Side-chain replacements in a minibinder for a fungal SCP domain protein

The target is an SCP domain-containing protein from Basidiomycota.

Target sequence: MRFQAILLYAFAVASAAVAAPTQEQEQGAFAASPNDYLGPHNTFRAKHGAKPLTWSNSLAASAQAWANRCQFQHSGTQGVGENLAAGTGNFTPAGAIKAWTDEASQYNPTNPVPSHFTQVVWKSTTQVGCAVASCSGIFDPKYGKANYYVCQYSPPGNVIGQFSANVQL

Starting binder sequence: MKTLDKLVSEKDGVKITLKVKEKDGKLYVYINEYSKKGNLAMKKGMIAIVKNKKELKELIKKYQ

Predicted structure:
Amino acid sequence: MRFQAILLYAFAVASAAVAAPTQEQEQGAFAASPNDYLGPHNTFRAKHGAKPLTWSNSLAASAQAWANRCQFQHSGTQGVGENLAAGTGNFTPAGAIKAWTDEASQYNPTNPVPSHFTQVVWKSTTQVGCAVASCSGIFDPKYGKANYYVCQYSPPGNVIGQFSANVQL
Amino acid sequence: MKTLDKLVSEKDGVKITLKVKEKDGKLYVYINEYSKKGNLAMKKGMIAIVKNKKELKELIKKYQ
Repeated sequence: MRFQAILLYAFAVASAAVAAPTQEQEQGAFAASPNDYLGPHNTFRAKHGAKPLTWSNSLAASAQAWANRCQFQHSGTQGVGENLAAGTGNFTPAGAIKAWTDEASQYNPTNPVPSHFTQVVWKSTTQVGCAVASCSGIFDPKYGKANYYVCQYSPPGNVIGQFSANVQL
Repeated sequence: MKTLDKLVSEKDGVKITLKVKEKDGKLYVYINEYSKKGNLAMKKGMIAIVKNKKELKELIKKYQ
């Protein structure tokens, strides 16, 4: 084999290195990695008998587009579950998920009430995508800017009548 | 679109509101919570899905 074939092999490696300009994957100072959301979800789901979620780039893109509007309301995105959290100060991805999962202590299997916790652990939900935006206008300006978290889930959870099958304490 | 936007609970600085949107024969209940603590503020929102108005009434009672 001639050095030209080795050079083509080296170009393939160089092309792989060029193909890894990850600027789009690292775009935005507020773009947390999928694991910043997925890790806490799946750690908590394992404690509650639910299979790990997989990350959905399409749900995350949908969540980011909605979060960027800085309006604290549900997106109306068809066919998904949705958890929202906005907080002022140092409100992190882990903080948002903890605010949702802390609701576990209030869940009563004999009188189930939907919560952010029940969506997090919903057994039949398989995918999640989340995003964050730094927002003005969610709270009174005296509180400063808010970190606004949007997580979307597919299939949706919190279907009334399905809690015993989908939520394990 | 007619939405029910109703304060259903308020205790210790925590307000819970519900909005209801009908789509494709299902009732989507948007449940929002607003709270304050010192100089910090937080909102949370989630979705519940009910099949009919009977289930909606039962859900609302659980917050009252």

All structures and binding outcomes here are computer predictions, with designs judged by a model's assessment of the interface and none measured.

1. What happens when Met46Ser shortens a side chain on the binder's fourth strand? Computed binding stays about level. Met46 lies against the target's Pro114, Ser115 and His116, and its backbone hydrogen-bonds to His74. Serine keeps that bond and the His116 contact and adds a backbone bond to His116, while the binder's Ile31 now meets Pro114. These gains may offset the lost packing. The starting binder remains the parent sequence.

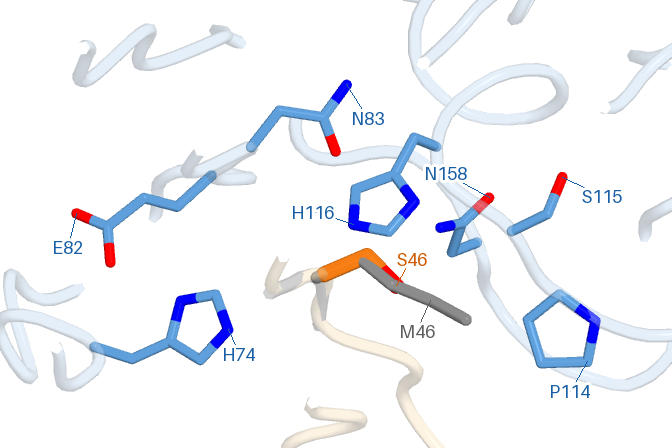
Met46Ser near the target's His74, Pro114, Ser115 and His116, with the old side chain gray, the new one orange and target residues blue. These views use one predicted model apiece and draw its polar contacts as dashes; the text counts only contacts that most of the models share.

2. How does the neighboring position respond to a methyl group, in Gly45Ala? The modelled interaction gets much weaker. The binder's Gly45 pairs backbone to backbone with the target's Leu84 and also bonds to His116. Alanine preserves these bonds and adds contacts with the target's Phe72, His74 and Leu84. Extra contact need not mean a better fit: the strand probably sits too close to the target here to accommodate a side chain comfortably.

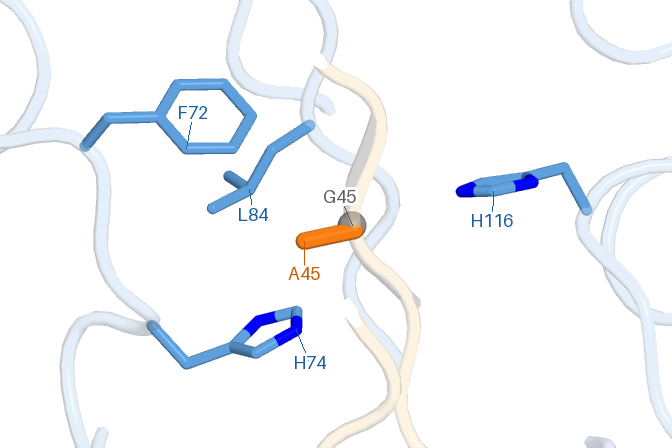
Gly45Ala with the target's Phe72, His74, Leu84 and His116.

3. What about Leu40Ile together with Gly45Arg, on the same strand? This design is far inferior by the score, and the model cannot place it reliably, so no new contacts can be read. The binder's Leu40 only grazes the target's Thr88, Gly89 and Tyr143. Given the alanine result, a bulky arginine at 45 is the likelier cause, though the replacements are not separated.

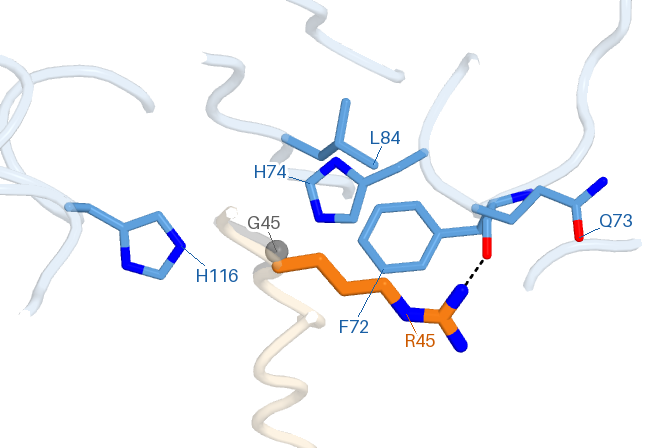
Gly45Arg with the target's Phe72, His74, Leu84 and His116.

4. Farther along this strand, what does Ala48Leu do? Computed binding goes down. Alanine rests on the target's Pro114, and leucine reaches Asn158, Ile160 and Phe163 as well. The binder's Ile47 gains a backbone bond to the target's Glu82, but its Val50 loses contact with Ile160 and its Lys62 with Val113. The larger side chain may be making room at its neighbors' expense.

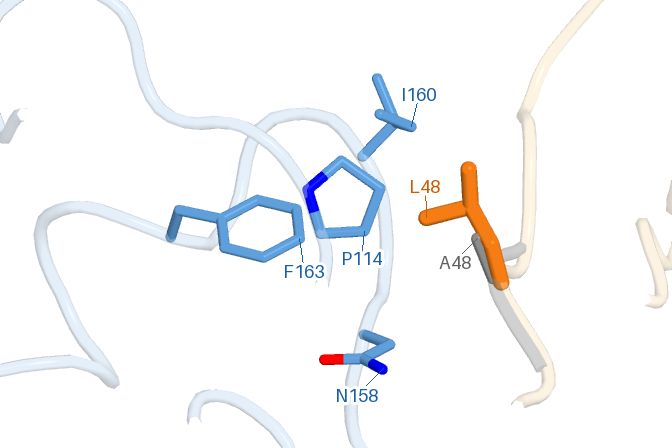
Ala48Leu with the target's Pro114, Asn158, Ile160 and Phe163.

5. How do Met42Phe and Ala48Pro fare together? The modelled interaction weakens. The binder's Met42 sits against the target's Phe91 and Ala99, and phenylalanine trades Ala99 for Gly87. Pro48 still touches the target's Pro114 and the binder's Lys44 gains Trp100, but Ile47 loses its backbone bond to the target's Asn158. Proline's constrained backbone could distort the strand, although either replacement might be responsible.

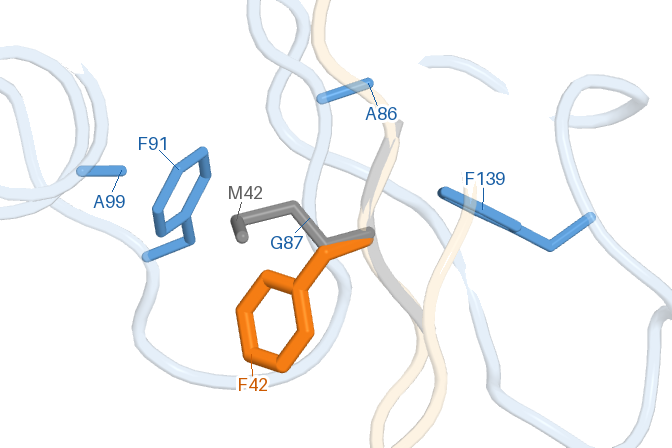
Met42Phe with the target's Gly87, Phe91 and Ala99.

6. What follows from Lys43Met and Gly45Met, both in the fourth strand? Computed binding falls steeply, and no dependable bound arrangement emerges. In the parent sequence, these positions pair with the backbones of the target's Ala86 and Leu84. Crowding at 45 would again explain the result, but this design cannot tell us what Met43 contributes.

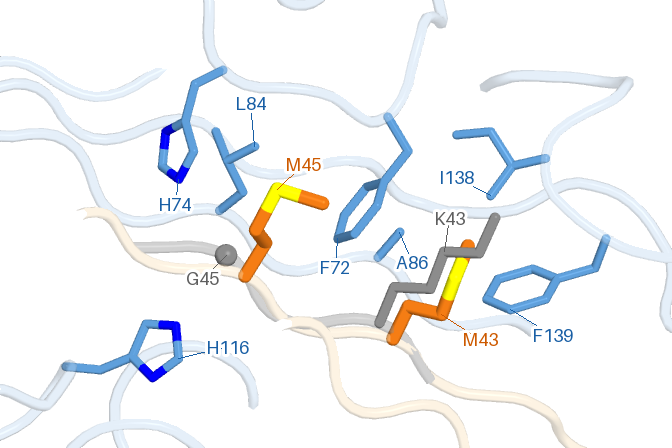
Lys43Met and Gly45Met with the target's Phe72, His74, Leu84, Ala86 and Phe139.

7. On the binder's third strand, what is the effect of Tyr34Lys? The design is inferior by the score. Tyrosine packs against the target's Phe139, whereas lysine finds no lasting partner. A broad aromatic ring appears to cover this hydrophobic residue better than a flexible, charged chain does.

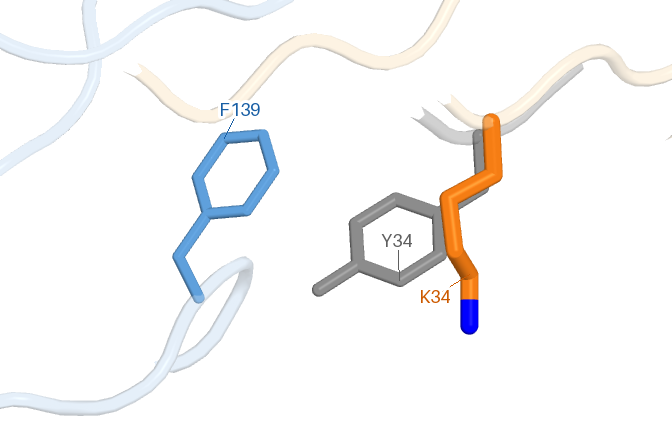
Tyr34Lys with the target's Phe139.

8. What does Lys43Met do by itself? The modelled interaction gets weaker. Lysine lies along the target's Phe72, Ile138 and Phe139, hydrogen-bonds to the backbone of Ile138 and pairs with Ala86. Methionine retains only the Phe72 contact, and the binder's distant Lys62 loses its bond to the target's Asn111. Since even the backbone pairing disappears, the strand seems to sit less well in this design.

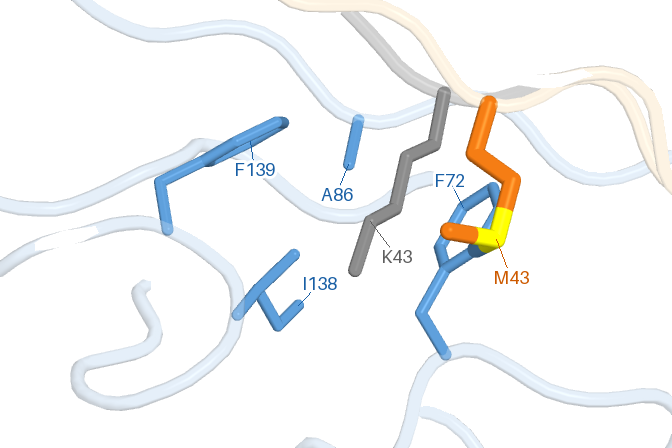
Lys43Met with the target's Phe72, Ala86, Ile138 and Phe139.

9. What if Lys44Ser in the fourth strand is combined with Lys62His in the binder's helix? Computed binding goes down. Lys44 forms a salt bridge with the target's Glu103, bonds to the backbone of Ala99 and touches Ala99 and His116; short, neutral serine keeps only His116. His62 stays against the target's Val113 but gives up lysine's hydrogen bonds to Asn111 and Pro112. A new bond from the binder's Lys36 to the target's Tyr143 evidently does not make up the difference.

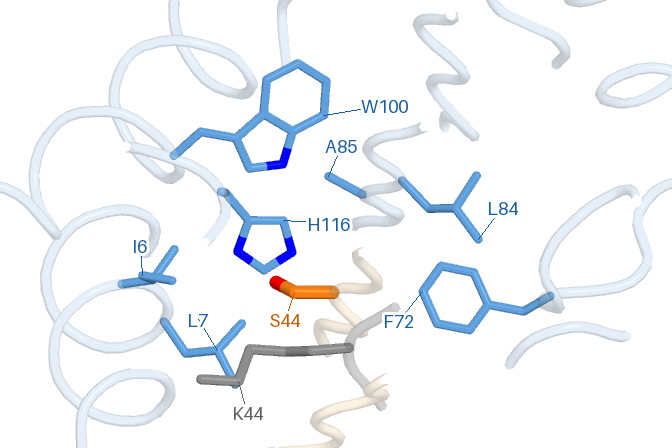
Lys44Ser with the target's Phe72, Leu84, Ala85, Trp100 and His116.

10. How does the helix position behave alone, with Lys62Tyr? The design is about equal by the score. Tyrosine also lacks the bonds to the target's Asn111 and Pro112 while keeping the Val113 contact. Those bonds apparently add little, perhaps because water competes for them. Lys62 stays in the parent sequence.

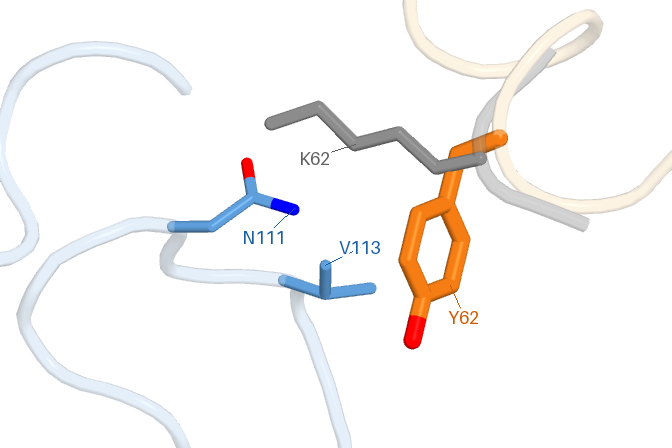
Lys62Tyr with the target's Asn111 and Val113, the old binder overlaid on the new pose.

11. And with a branched aliphatic side chain, in Lys62Ile? The modelled interaction is essentially unchanged, so lysine stays. Isoleucine likewise touches only the target's Val113. This tolerance suggests that the decline in design 9 owes more to losing the binder's Lys44, though that replacement is never tested alone.

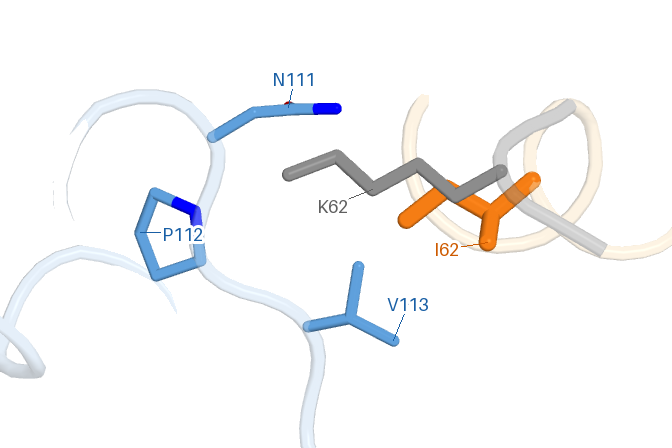
Lys62Ile with the target's Asn111, Pro112 and Val113.

12. Back on the fourth strand, what comes of Ile47Lys? Computed binding goes up. Isoleucine packs against the target's His74 and Glu82. Lysine instead hydrogen-bonds to the backbone of the target's Thr77 and Val80, keeping its own backbone bond to Asn158, and the binder's Met46 adds one to His116. A long chain ending in an amine probably suits this loop because it can reach carbonyl oxygens that isoleucine cannot bond to. This design becomes the parent sequence.

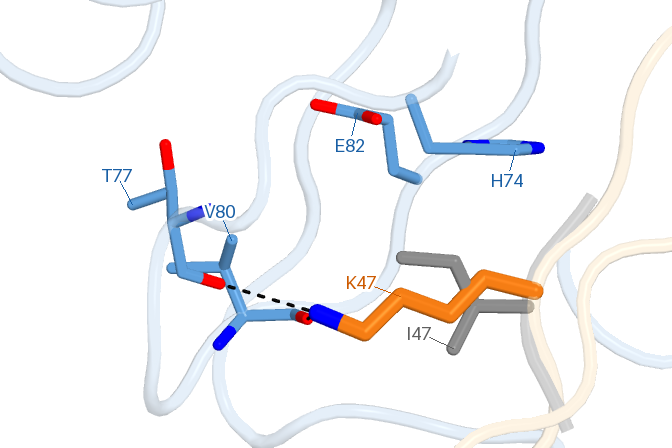
Ile47Lys with the target's His74, Thr77, Val80 and Glu82.

13. How does this parent take Asn32Thr, on the third strand, along with Gly45Tyr? The modelled interaction becomes far weaker. The binder's residue 32 only brushes the target's Phe72 before and after. Tyr45, like alanine earlier, keeps its backbone bonds and presses on the target's Phe72, His74 and Leu84. The binder's Lys44 gains Trp100, but Met46 loses its backbone bond to the target's His74. Crowding at 45 is again plausible, although Thr32 may contribute.

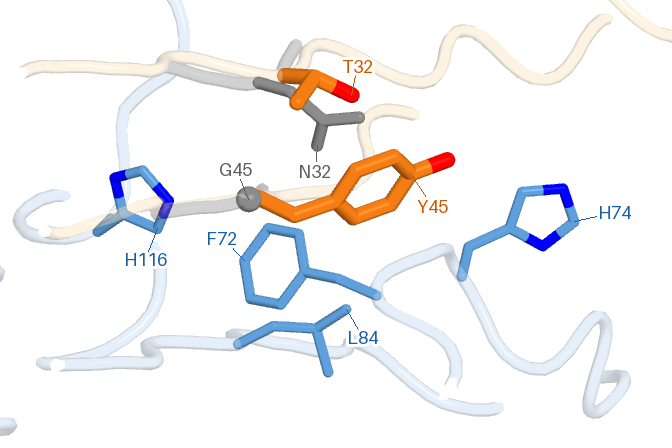
Asn32Thr and Gly45Tyr with the target's Phe72, His74, Leu84 and His116.

14. What happens when Ala41Pro accompanies Lys43Met? The design is superior by the score and becomes the parent sequence. Pro41 loses alanine's backbone bonds to the target's Thr88 but still packs against Phe139 and Tyr143. Met43 lacks lysine's bond to Ile138, yet this time keeps the target's Phe72, Ile138 and Phe139 and the pairing with Ala86. The binder's Asn32, Lys36 and Lys44 gain contacts with Phe72, Tyr143 and Trp100, respectively. Proline may hold the strand in a shape that suits methionine, but Lys47 has also arrived since design 8, so the credit cannot be assigned.

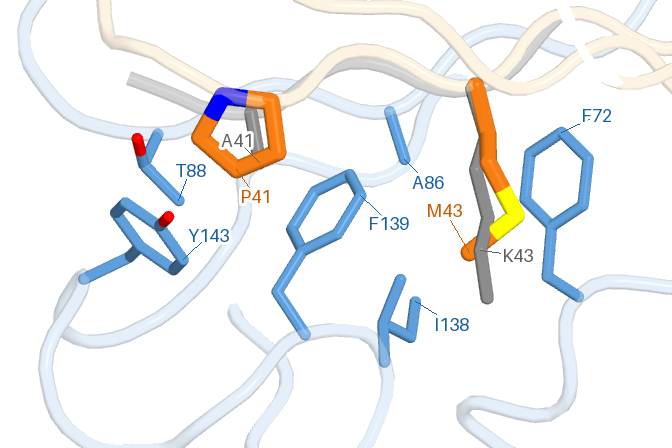
Ala41Pro and Lys43Met with the target's Phe72, Ala86, Thr88, Ile138, Phe139 and Tyr143.

15. What about Asn32Val on the third strand with Glu55Gln in the helix? The modelled interaction gets stronger, and both replacements enter the parent sequence. Their partners stay the same: the target's Phe72 for position 32 and Ile160 for position 55. The binder's Lys47 now also lies against the target's Gly81 and Glu82, while Lys44 leaves Trp100. Valine favors strands and glutamine removes a charge beside a hydrophobic residue, but the contacts do not reveal which matters.

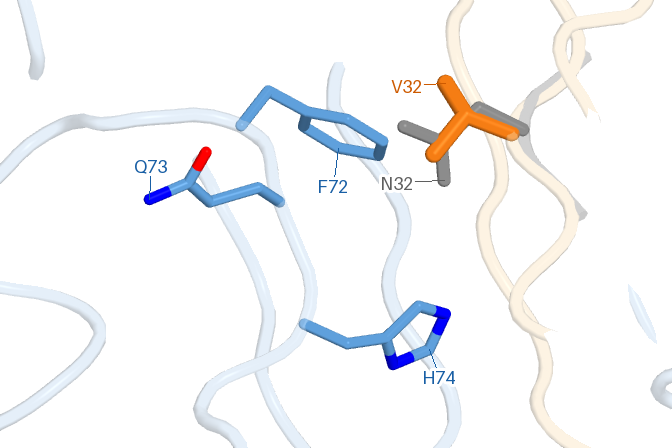
Asn32Val with the target's Phe72, Gln73 and His74.

16. How do Met46His and Lys62Tyr compare with this parent? Computed binding holds about steady, and neither is kept. His46 preserves methionine's contacts and adds a hydrogen bond to the backbone of the target's Pro114, while Tyr62 keeps only Val113. The binder's Ile31 gains a backbone bond to the target's His74, and its Met1 loses Gly76. As with serine, position 46 seems tolerant while its backbone bonds survive.

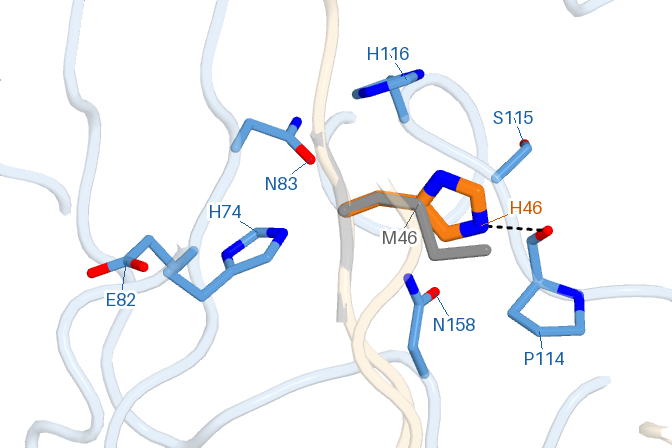
Met46His with the target's His74, Pro114, Ser115 and His116.

17. What does Lys62Tyr do alone in this background? The design is comparable by the score, and the parent sequence stands. Tyrosine again keeps the target's Val113 and drops the bonds to Asn111 and Pro112. This suggests that His46 in the previous design was also close to neutral.

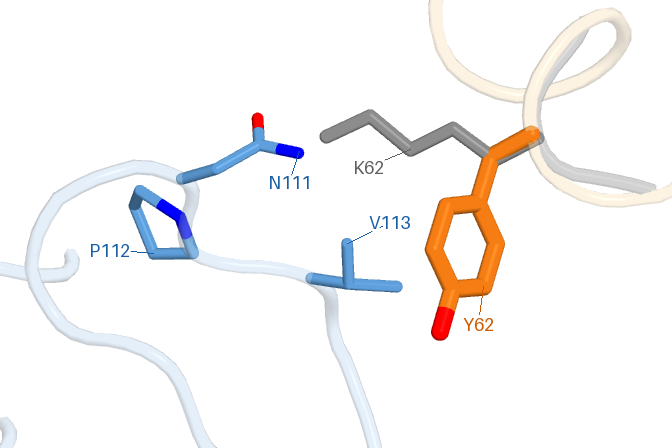
Lys62Tyr with the target's Asn111, Pro112 and Val113.

The best design overall is design 15, which carries Asn32Val, Ala41Pro, Lys43Met, Ile47Lys and Glu55Gln. Its computed binding is far above that of the starting binder, and its interface is predicted with confidence.

Final binder sequence: MKTLDKLVSEKDGVKITLKVKEKDGKLYVYIVEYSKKGNLPMMKGMKAIVKNKKQLKELIKKYQ

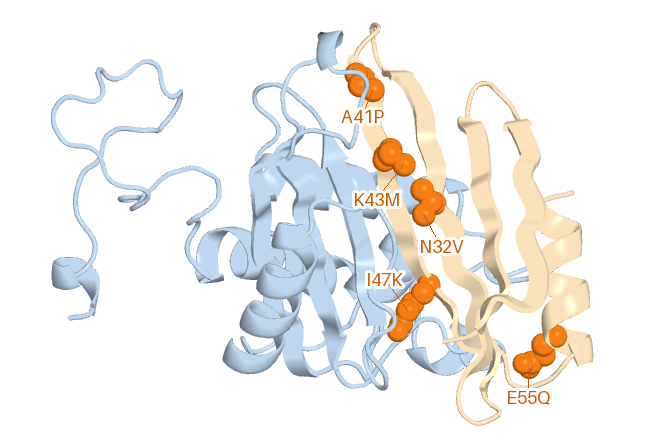
The whole final complex, with the target pale blue, the binder pale orange and the side chains that differ from the start as orange spheres.

What, then, does this target want? The predictions favor a binder strand whose backbone pairs with the target's Ala86 and Leu84 through positions 43 and 45, and with Asn158 and Ile160 through position 49. They favor glycine at 45 most strongly: every design with a side chain there has much weaker computed binding. Alanine is preferred to leucine at 48, and lysine to isoleucine at 47, where it reaches the backbone of the target's Thr77 and Val80. Lysine at 44, beside the target's Glu103, also looks worth keeping.

Around the target's Phe72, Phe139 and Tyr143, the predictions favor aromatic or nonpolar partners: the binder's Tyr34, Pro41 with Met43, and Val32, which arrives together with Gln55 in the helix. Met43 is supported only in that company, having lowered computed binding alone. Binder positions 46 and 62 accept varied side chains with little predicted change. The things to avoid are any side chain at 45, extra bulk at 48, Phe42 combined with Pro48, and loss of the ring at 34.